Engineer: The target is a YdhG-like domain-containing protein.

Target sequence: MSVLADVVKEFLSSYPEEIRRISEDLRKMARRAMPGAHEFLYYDAINYSTNDSPLGRICYISPMEKYVAIGFLFGARLDDQRHLLEGSGKRARHVKIRTLEEGKNPALRELVKAAWIHGADPVPKVKRSPKRAPRSQRRRR

Starting minibinder sequence: PVPRRYARLTRQDVIDANINEFWDNLDRLYAPGPQGGKTIAELEAEIEAENYAIWKLILRAAREREQ

Modelled complex:
């Protein structure tokens, strides 16, 4: 209710007006698409996480000089029907947003919603010493 | 110095690679084998700290290449 210091607004205030406006629009969309996500600054970006840990991060909004990146830490597993995602490798993908209109693309919002639904990859647990197969059982394939 | 695996990547590809490397390191940490005597929480914290330090180096290098 009271206006507390908005560290994200302050972070964005140092960028050119066009970049700031795109970032603010993406932030608004992200907050609506990910209700209850933890929002914090990390890695020079606005991060969204399923919990209060960097391990729960699922996407970020990173202002650059000439575009705003919206990144998906686990983008490779998202259904990208409109081929918005760039990047390679096992997990991370991103989209470069150069105009307000590009940021309003409904397909981008759907990617953010999908990322929120899927969450972060599970943190690998300490595995117990690998069980030796019971002598009377075979591993099913 | 910037690790060789990042030396020729664009700024955004470097960021993607940094995220991918972090999760690959977590995957290797939990593979069967010796853990070096540290707790899992301590190892996770080390991976996070190293990844952030690498990110700062590669971001600086990418900015310098643009000049």
């Amino acid at each position: 209710m009271s206006v507390l210091a908005d560290v994200v607004k302050e972070f964005l205030s140092s960028y050119p007006e066009e970049i700031r406006r795109i970032s603010e629009d993406l932030r608004k969309m992200a907050r609506r698409a990910m209700p209850g996500a933890h929002e914090f600054l990390y890695y020079d970006a606005i991060n969204y996480s399923t919990n209060d840990s960097p391990l729960g991060r699922i996407c970020y909004i990173s202002p650059m000089e000439k575009y705003v990146a919206i990144g998906f830490l686990f983008g490779a597993r998202l259904d990208d029907q409109r081929h918005l995602l760039e990047g390679s490798g096992k997990r991370a993908r991103h989209v470069k947003i150069r105009t307000l209109e590009e940021g309003k693309n409904p397909a981008l919002r759907e990617l953010v919603k999908a990322a929120w639904i899927h969450g972060a990859d599970p943190v690998p647990k300490v595995k117990r010493s690998p069980k030796r197969a019971p002598r009377s059982q075979r591993r099913r394939r | 110095p910037v690790p060789r695996r990042y030396a020729r990547l664009t700024r955004q590809d470097v960021i993607d690679a940094n995220i991918n490397e972090f999760w690959d390191n977590l995957d290797r940490l939990y593979a069967p084998g010796p853990q070096g005597g540290k707790t899992i929480a301590e190892l996770e914290a080390e991976i996070e700290a190293e990844n952030y330090a690498i990110w700062k180096l590669i971001l600086r290098a990418a900015r310098e290449r643009e000049q």

Analyst: All structures and binding effects discussed here are computed predictions, not laboratory measurements.

Engineer: What do D13L and D27F in the binder's first helix do?

Analyst: The candidate scores far below the start. Binder D13 only grazes target H94, but D27 forms a salt bridge with target R91, which phenylalanine cannot keep. That may be the costlier loss, though no reliable pose emerges to check it.

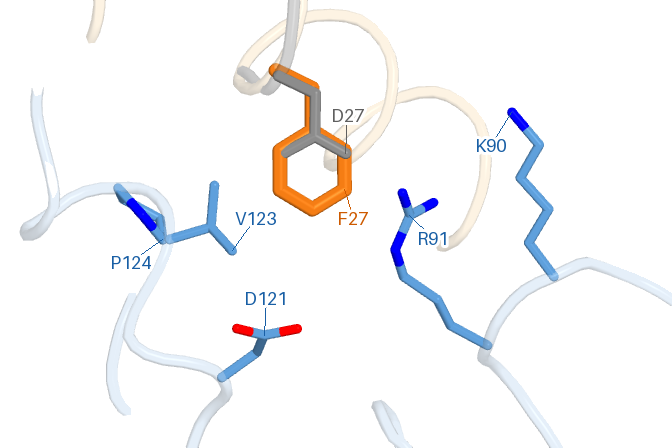
D27F near target K90, R91 and V123, with the old side chain gray, the new one orange and target residues blue. Dashes in these pictures mark polar contacts in a single prediction; some don't hold up in repeat predictions, and the text doesn't count them.

Engineer: What about W23E in helix 1, with N51V and Y52L in helix 2?

Analyst: Predicted affinity decreases sharply, and the binder's placement becomes uncertain. Originally, binder W23 lies against target F74, R91, D121 and V123, N51 hydrogen-bonds to target Y43, and Y52 rests on target Y42 and Y43. Removing two aromatic rings probably costs packing, but the three effects cannot be separated.

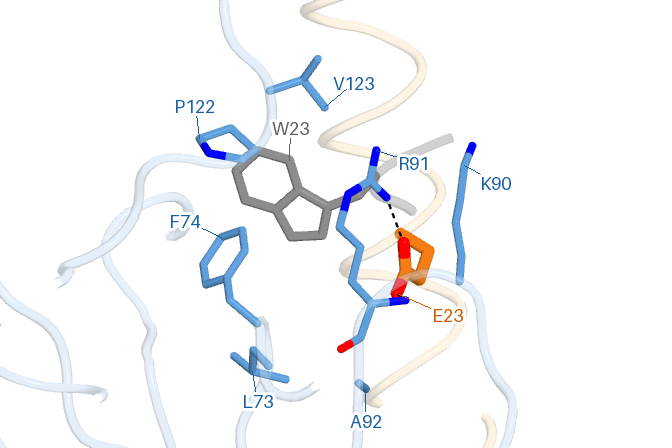
W23E among target L73, F74, R91 and V123.

Engineer: And D27P alone?

Analyst: It is expected to hurt badly, with no dependable pose. Proline gives up the salt bridge to target R91 and may also distort helix 1. Both candidates lacking D27 fare poorly, suggesting that its charge matters.

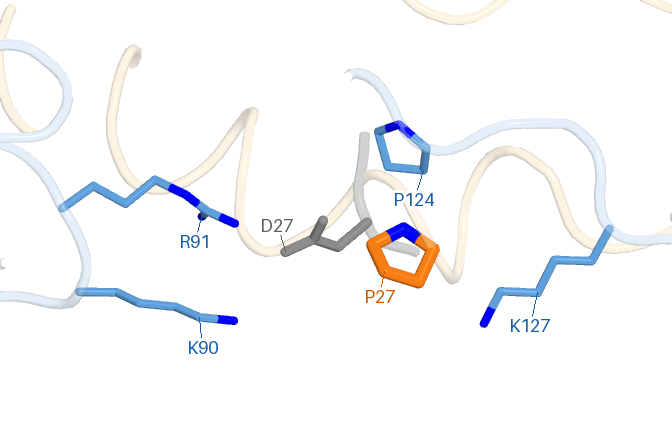
D27P overlaid on the earlier design's pose, near target K90 and R91.

Engineer: How do N18H, F22Y and Y30R in helix 1 fare?

Analyst: They score about level with the start, which remains the running best. Binder Y22 meets target L55 as F22 does, H18 loses a faint touch on target Y43, and R30 gives up the tyrosine's contacts with target V123 and P124. The pose shifts, trading some helix 2 contacts for new ones along helix 1, which may compensate.

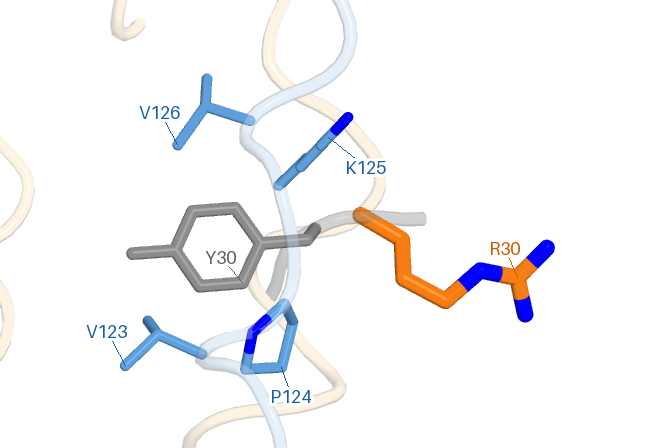
Y30R beside target V123, P124, K125 and V126.

Engineer: What happens with E44M, E48M and L59Q in helix 2?

Analyst: The predicted effect is strongly negative. Binder E48 starts out hydrogen-bonded to target Y42, while E44 skims target L55 and V123, and L59 skims target D44. The candidate removes two negative charges and makes a hydrophobic position polar, but without a trustworthy pose the cause stays open.

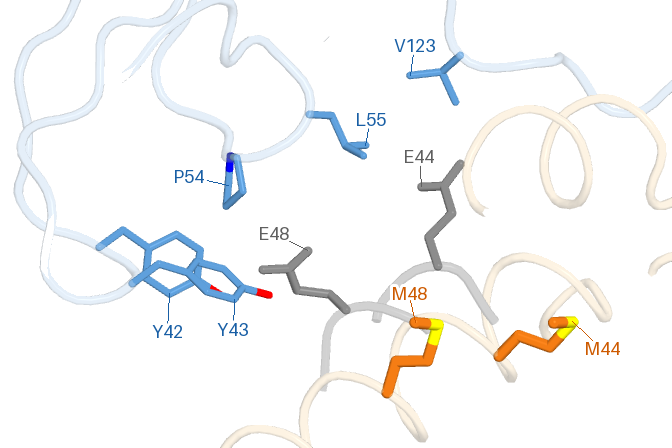
E48M and E44M overlaid on the earlier design's pose, near target Y42, P54, L55 and V123.

Engineer: And N20L in helix 1 with W55N in helix 2?

Analyst: This pair scores far below the running best and cannot be placed with confidence. Leucine cannot reproduce binder N20's hydrogen bonds to the backbone of target R91 and A92. Asparagine lacks the broad ring that binder W55 lays against target Y43 and D44. Either loss could be responsible.

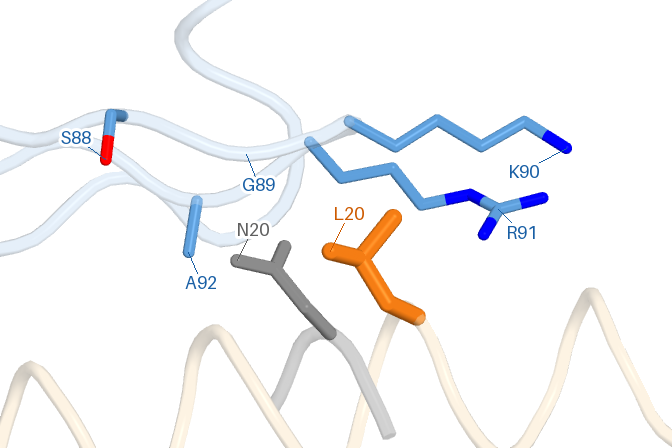
N20L overlaid on the earlier design's pose, beside target S88 through A92.

Engineer: What does D16L do by itself?

Analyst: Predicted affinity decreases steeply, leaving no clear binding mode. Binder D16, in helix 1, sits against target A92 and hydrogen-bonds to target H94. Leucine is similarly branched but nonpolar, so this site seems to need a polar partner.

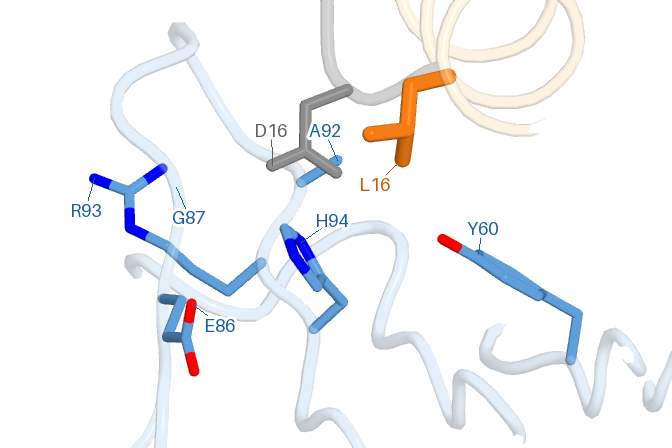
D16L near target Y60, A92 and H94.

Engineer: What does R11Q do by itself?

Analyst: Predicted affinity increases greatly, making this the running best. Binder R11, in helix 1, leans on target M64, whereas glutamine hardly reaches it. A smaller, neutral residue may suit that hydrophobic neighbor, but the contacts alone do not explain the gain.

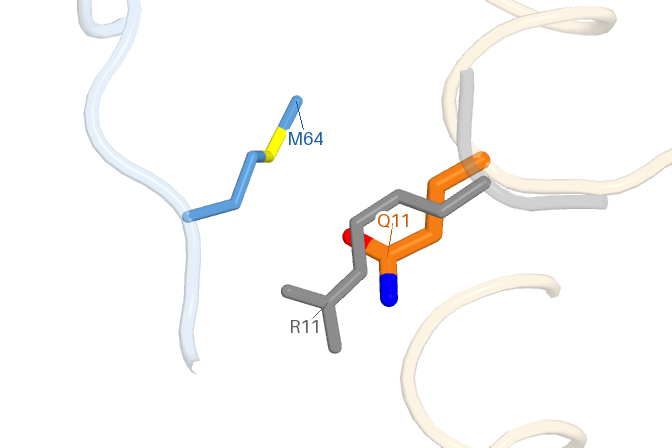
R11Q beside target M64.

Engineer: With Q11 kept, what about W23K and the loop substitution G33Y?

Analyst: They are expected to hurt severely, and no convincing pose results. Binder G33 has no lasting target contact, while K23 replaces a large ring with a positive charge near target R91. Candidates with either charge at position 23 do poorly, consistent with a need for hydrophobic bulk, although neither isolates it.

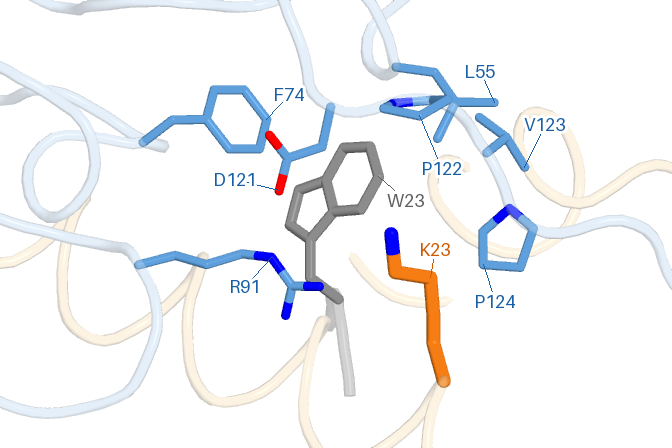
W23K overlaid on the earlier design's pose, among target F74, R91, D121 and V123.

Engineer: How about F22L and L29H in helix 1?

Analyst: The candidate scores far below the running best. Binder F22 rests on target L55, but L22 only brushes target L55 and R57. The pose shifts, bringing binder Q11 against target M64 and binder E44 against target L55. Position 29 has no stable target contact either way, so any effect of histidine is probably indirect. Neither substitution can be singled out.

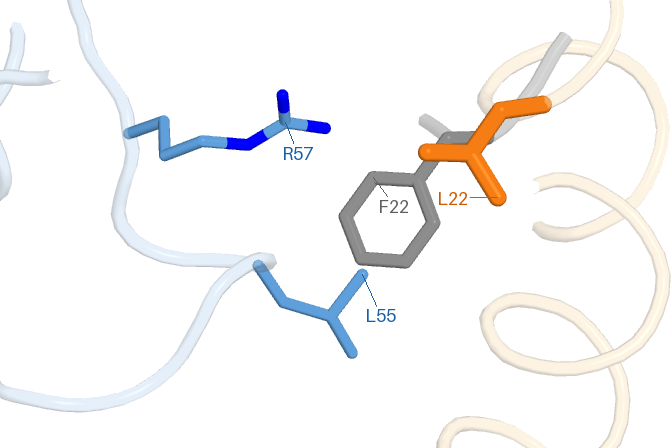
F22L beside target L55 and R57.

Engineer: And K38L in the loop with R63L in helix 2?

Analyst: The predicted effect is large and negative, with the pose unresolved. Binder K38 has no regular partner on the target, whereas R63 forms a salt bridge with target D44. Losing that charge pair is the likelier cause.

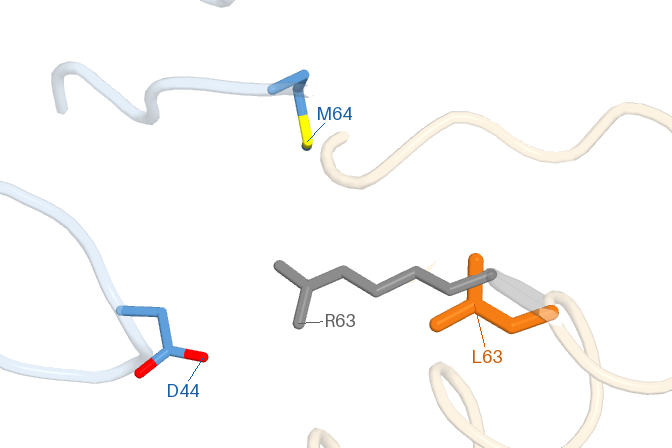
R63L overlaid on the earlier design's pose, near target D44 and M64.

Engineer: What comes of D13E and P32R in helix 1?

Analyst: They score above the running best, and both are carried forward. The old residues graze target H94 and K127, respectively, and neither replacement holds a target contact. Elsewhere, binder Q11 settles against target M64 and binder E44 against target L55, while binder W23 leaves target D121 and binder Y30 leaves target K125. The benefit appears indirect.

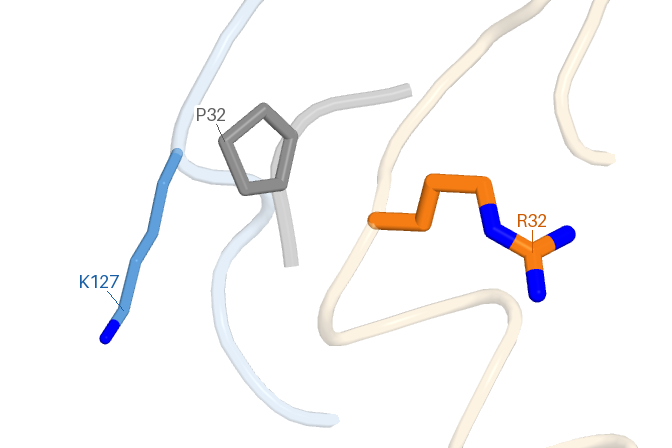
P32R near target K127.

Engineer: What if F22L comes with I58A and L59M in helix 2?

Analyst: Predicted affinity increases, and all three join the running best. Here binder L22 keeps the packing against target L55, while positions 58 and 59 have no persistent target contact before or after. Binder Q12 gains a hydrogen bond to target H94, I19 meets target Y60 and E48 meets target L55, although binder Y30 stops packing against target V123 and P124. Leucine evidently can fit at 22, so the earlier drop may reflect L29H or the different background.

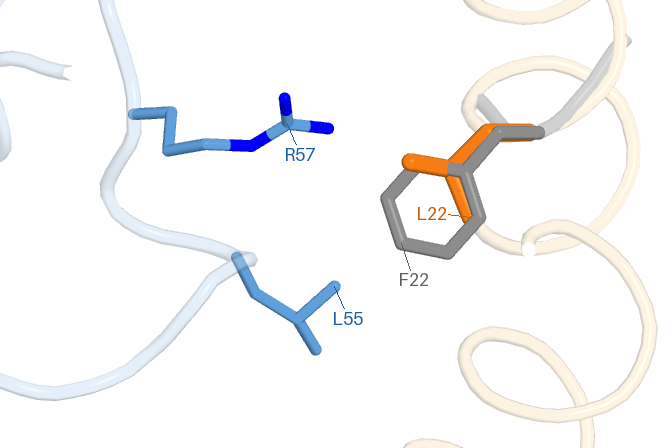
F22L with target L55 and R57.

Engineer: How do I15V in helix 1 and E48M in helix 2 compare?

Analyst: Predicted affinity is essentially unchanged, so neither is kept. Binder V15 covers target Y60 as isoleucine does. Binder M48 retains target L55 but loses target P54 and Y42, including the hydrogen bond, and binder Q11 and Q12 also shed contacts. The glutamate's hydrogen bond seems dispensable here.

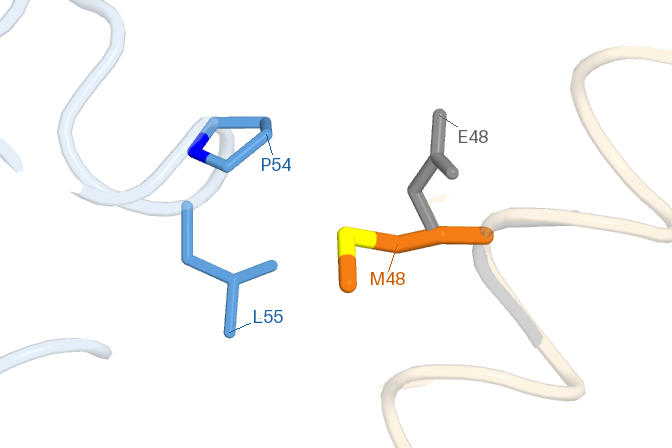
E48M near target P54 and L55, with the old binder overlaid on the new pose.

Engineer: What about Y52W in helix 2?

Analyst: It scores about even with the running best and is not adopted. Like tyrosine, tryptophan lies against target Y42 and Y43 and keeps the backbone hydrogen bond to the latter. Binder E48 adds a hydrogen bond to target Y43, without evident benefit.

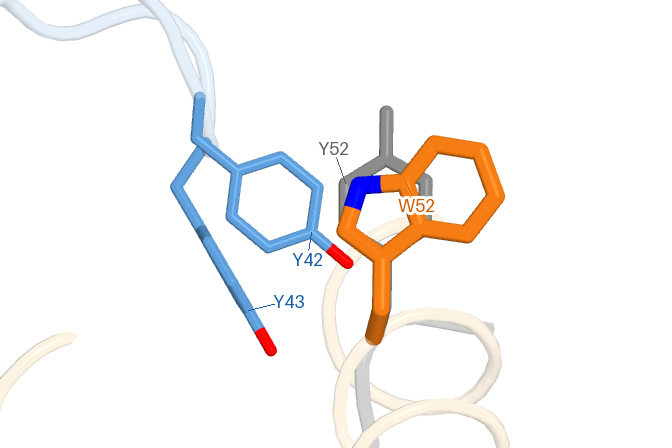
Y52W beside target Y42 and Y43.

Engineer: And Y52H?

Analyst: The predicted effect is neutral, so tyrosine stays. Histidine preserves the same packing and backbone hydrogen bond, and binder E48 again bonds to target Y43. Aromatic rings of quite different sizes appear to serve here.

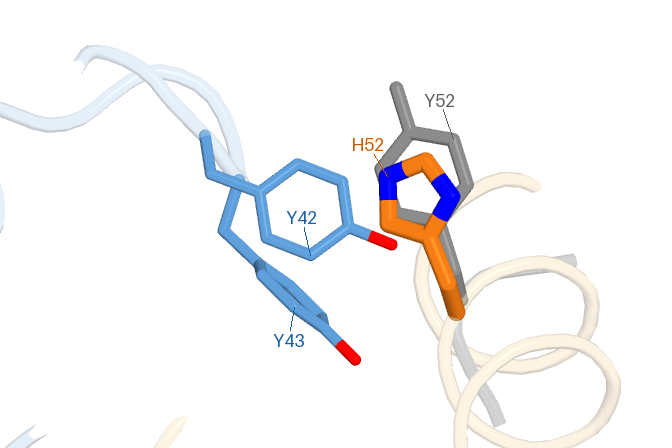
Y52H beside target Y42 and Y43.

Engineer: Which design ranks highest overall?

Analyst: The one carrying R11Q, D13E, F22L, P32R, I58A and L59M. It scores far above the start, with a confidently predicted interface.

Final sequence: PVPRRYARLTQQEVIDANINELWDNLDRLYARGPQGGKTIAELEAEIEAENYAIWKLAMRAAREREQ

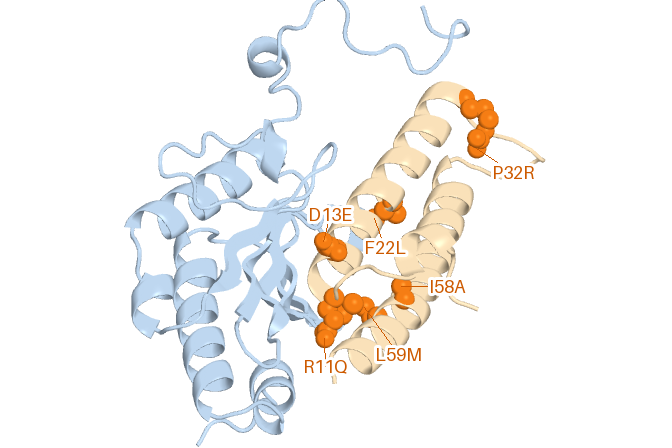
The final complex, with the target pale blue, the binder pale orange and side chains that differ from the start as orange spheres.

Engineer: What does this target want from a binder?

Analyst: The predictions favor a first helix that combines polar anchors with hydrophobic packing. Binder Q12 and D16 hydrogen-bond to target H94, binder N20 bonds to the target's loop backbone, and the binder's acidic D24 and D27 pair with target R91. Binder I15 and I19 cover target Y60, L22 meets target L55, and the large W23 ring lies on target F74 and R91. Beside target M64, glutamine is strongly preferred to arginine at binder position 11.

On helix 2, they favor aromatic rings at 52 and 55 around target Y43, and a positive charge at 63 facing target D44. Binder positions 15, 22, 48 and 52 tolerate some variation, depending on context. The clearest things to avoid are leucine at 16 and proline at 27. Charged residues at 23 and the loss of binder N20, W55 or R63 also look unfavorable, though that evidence comes only from combined substitutions.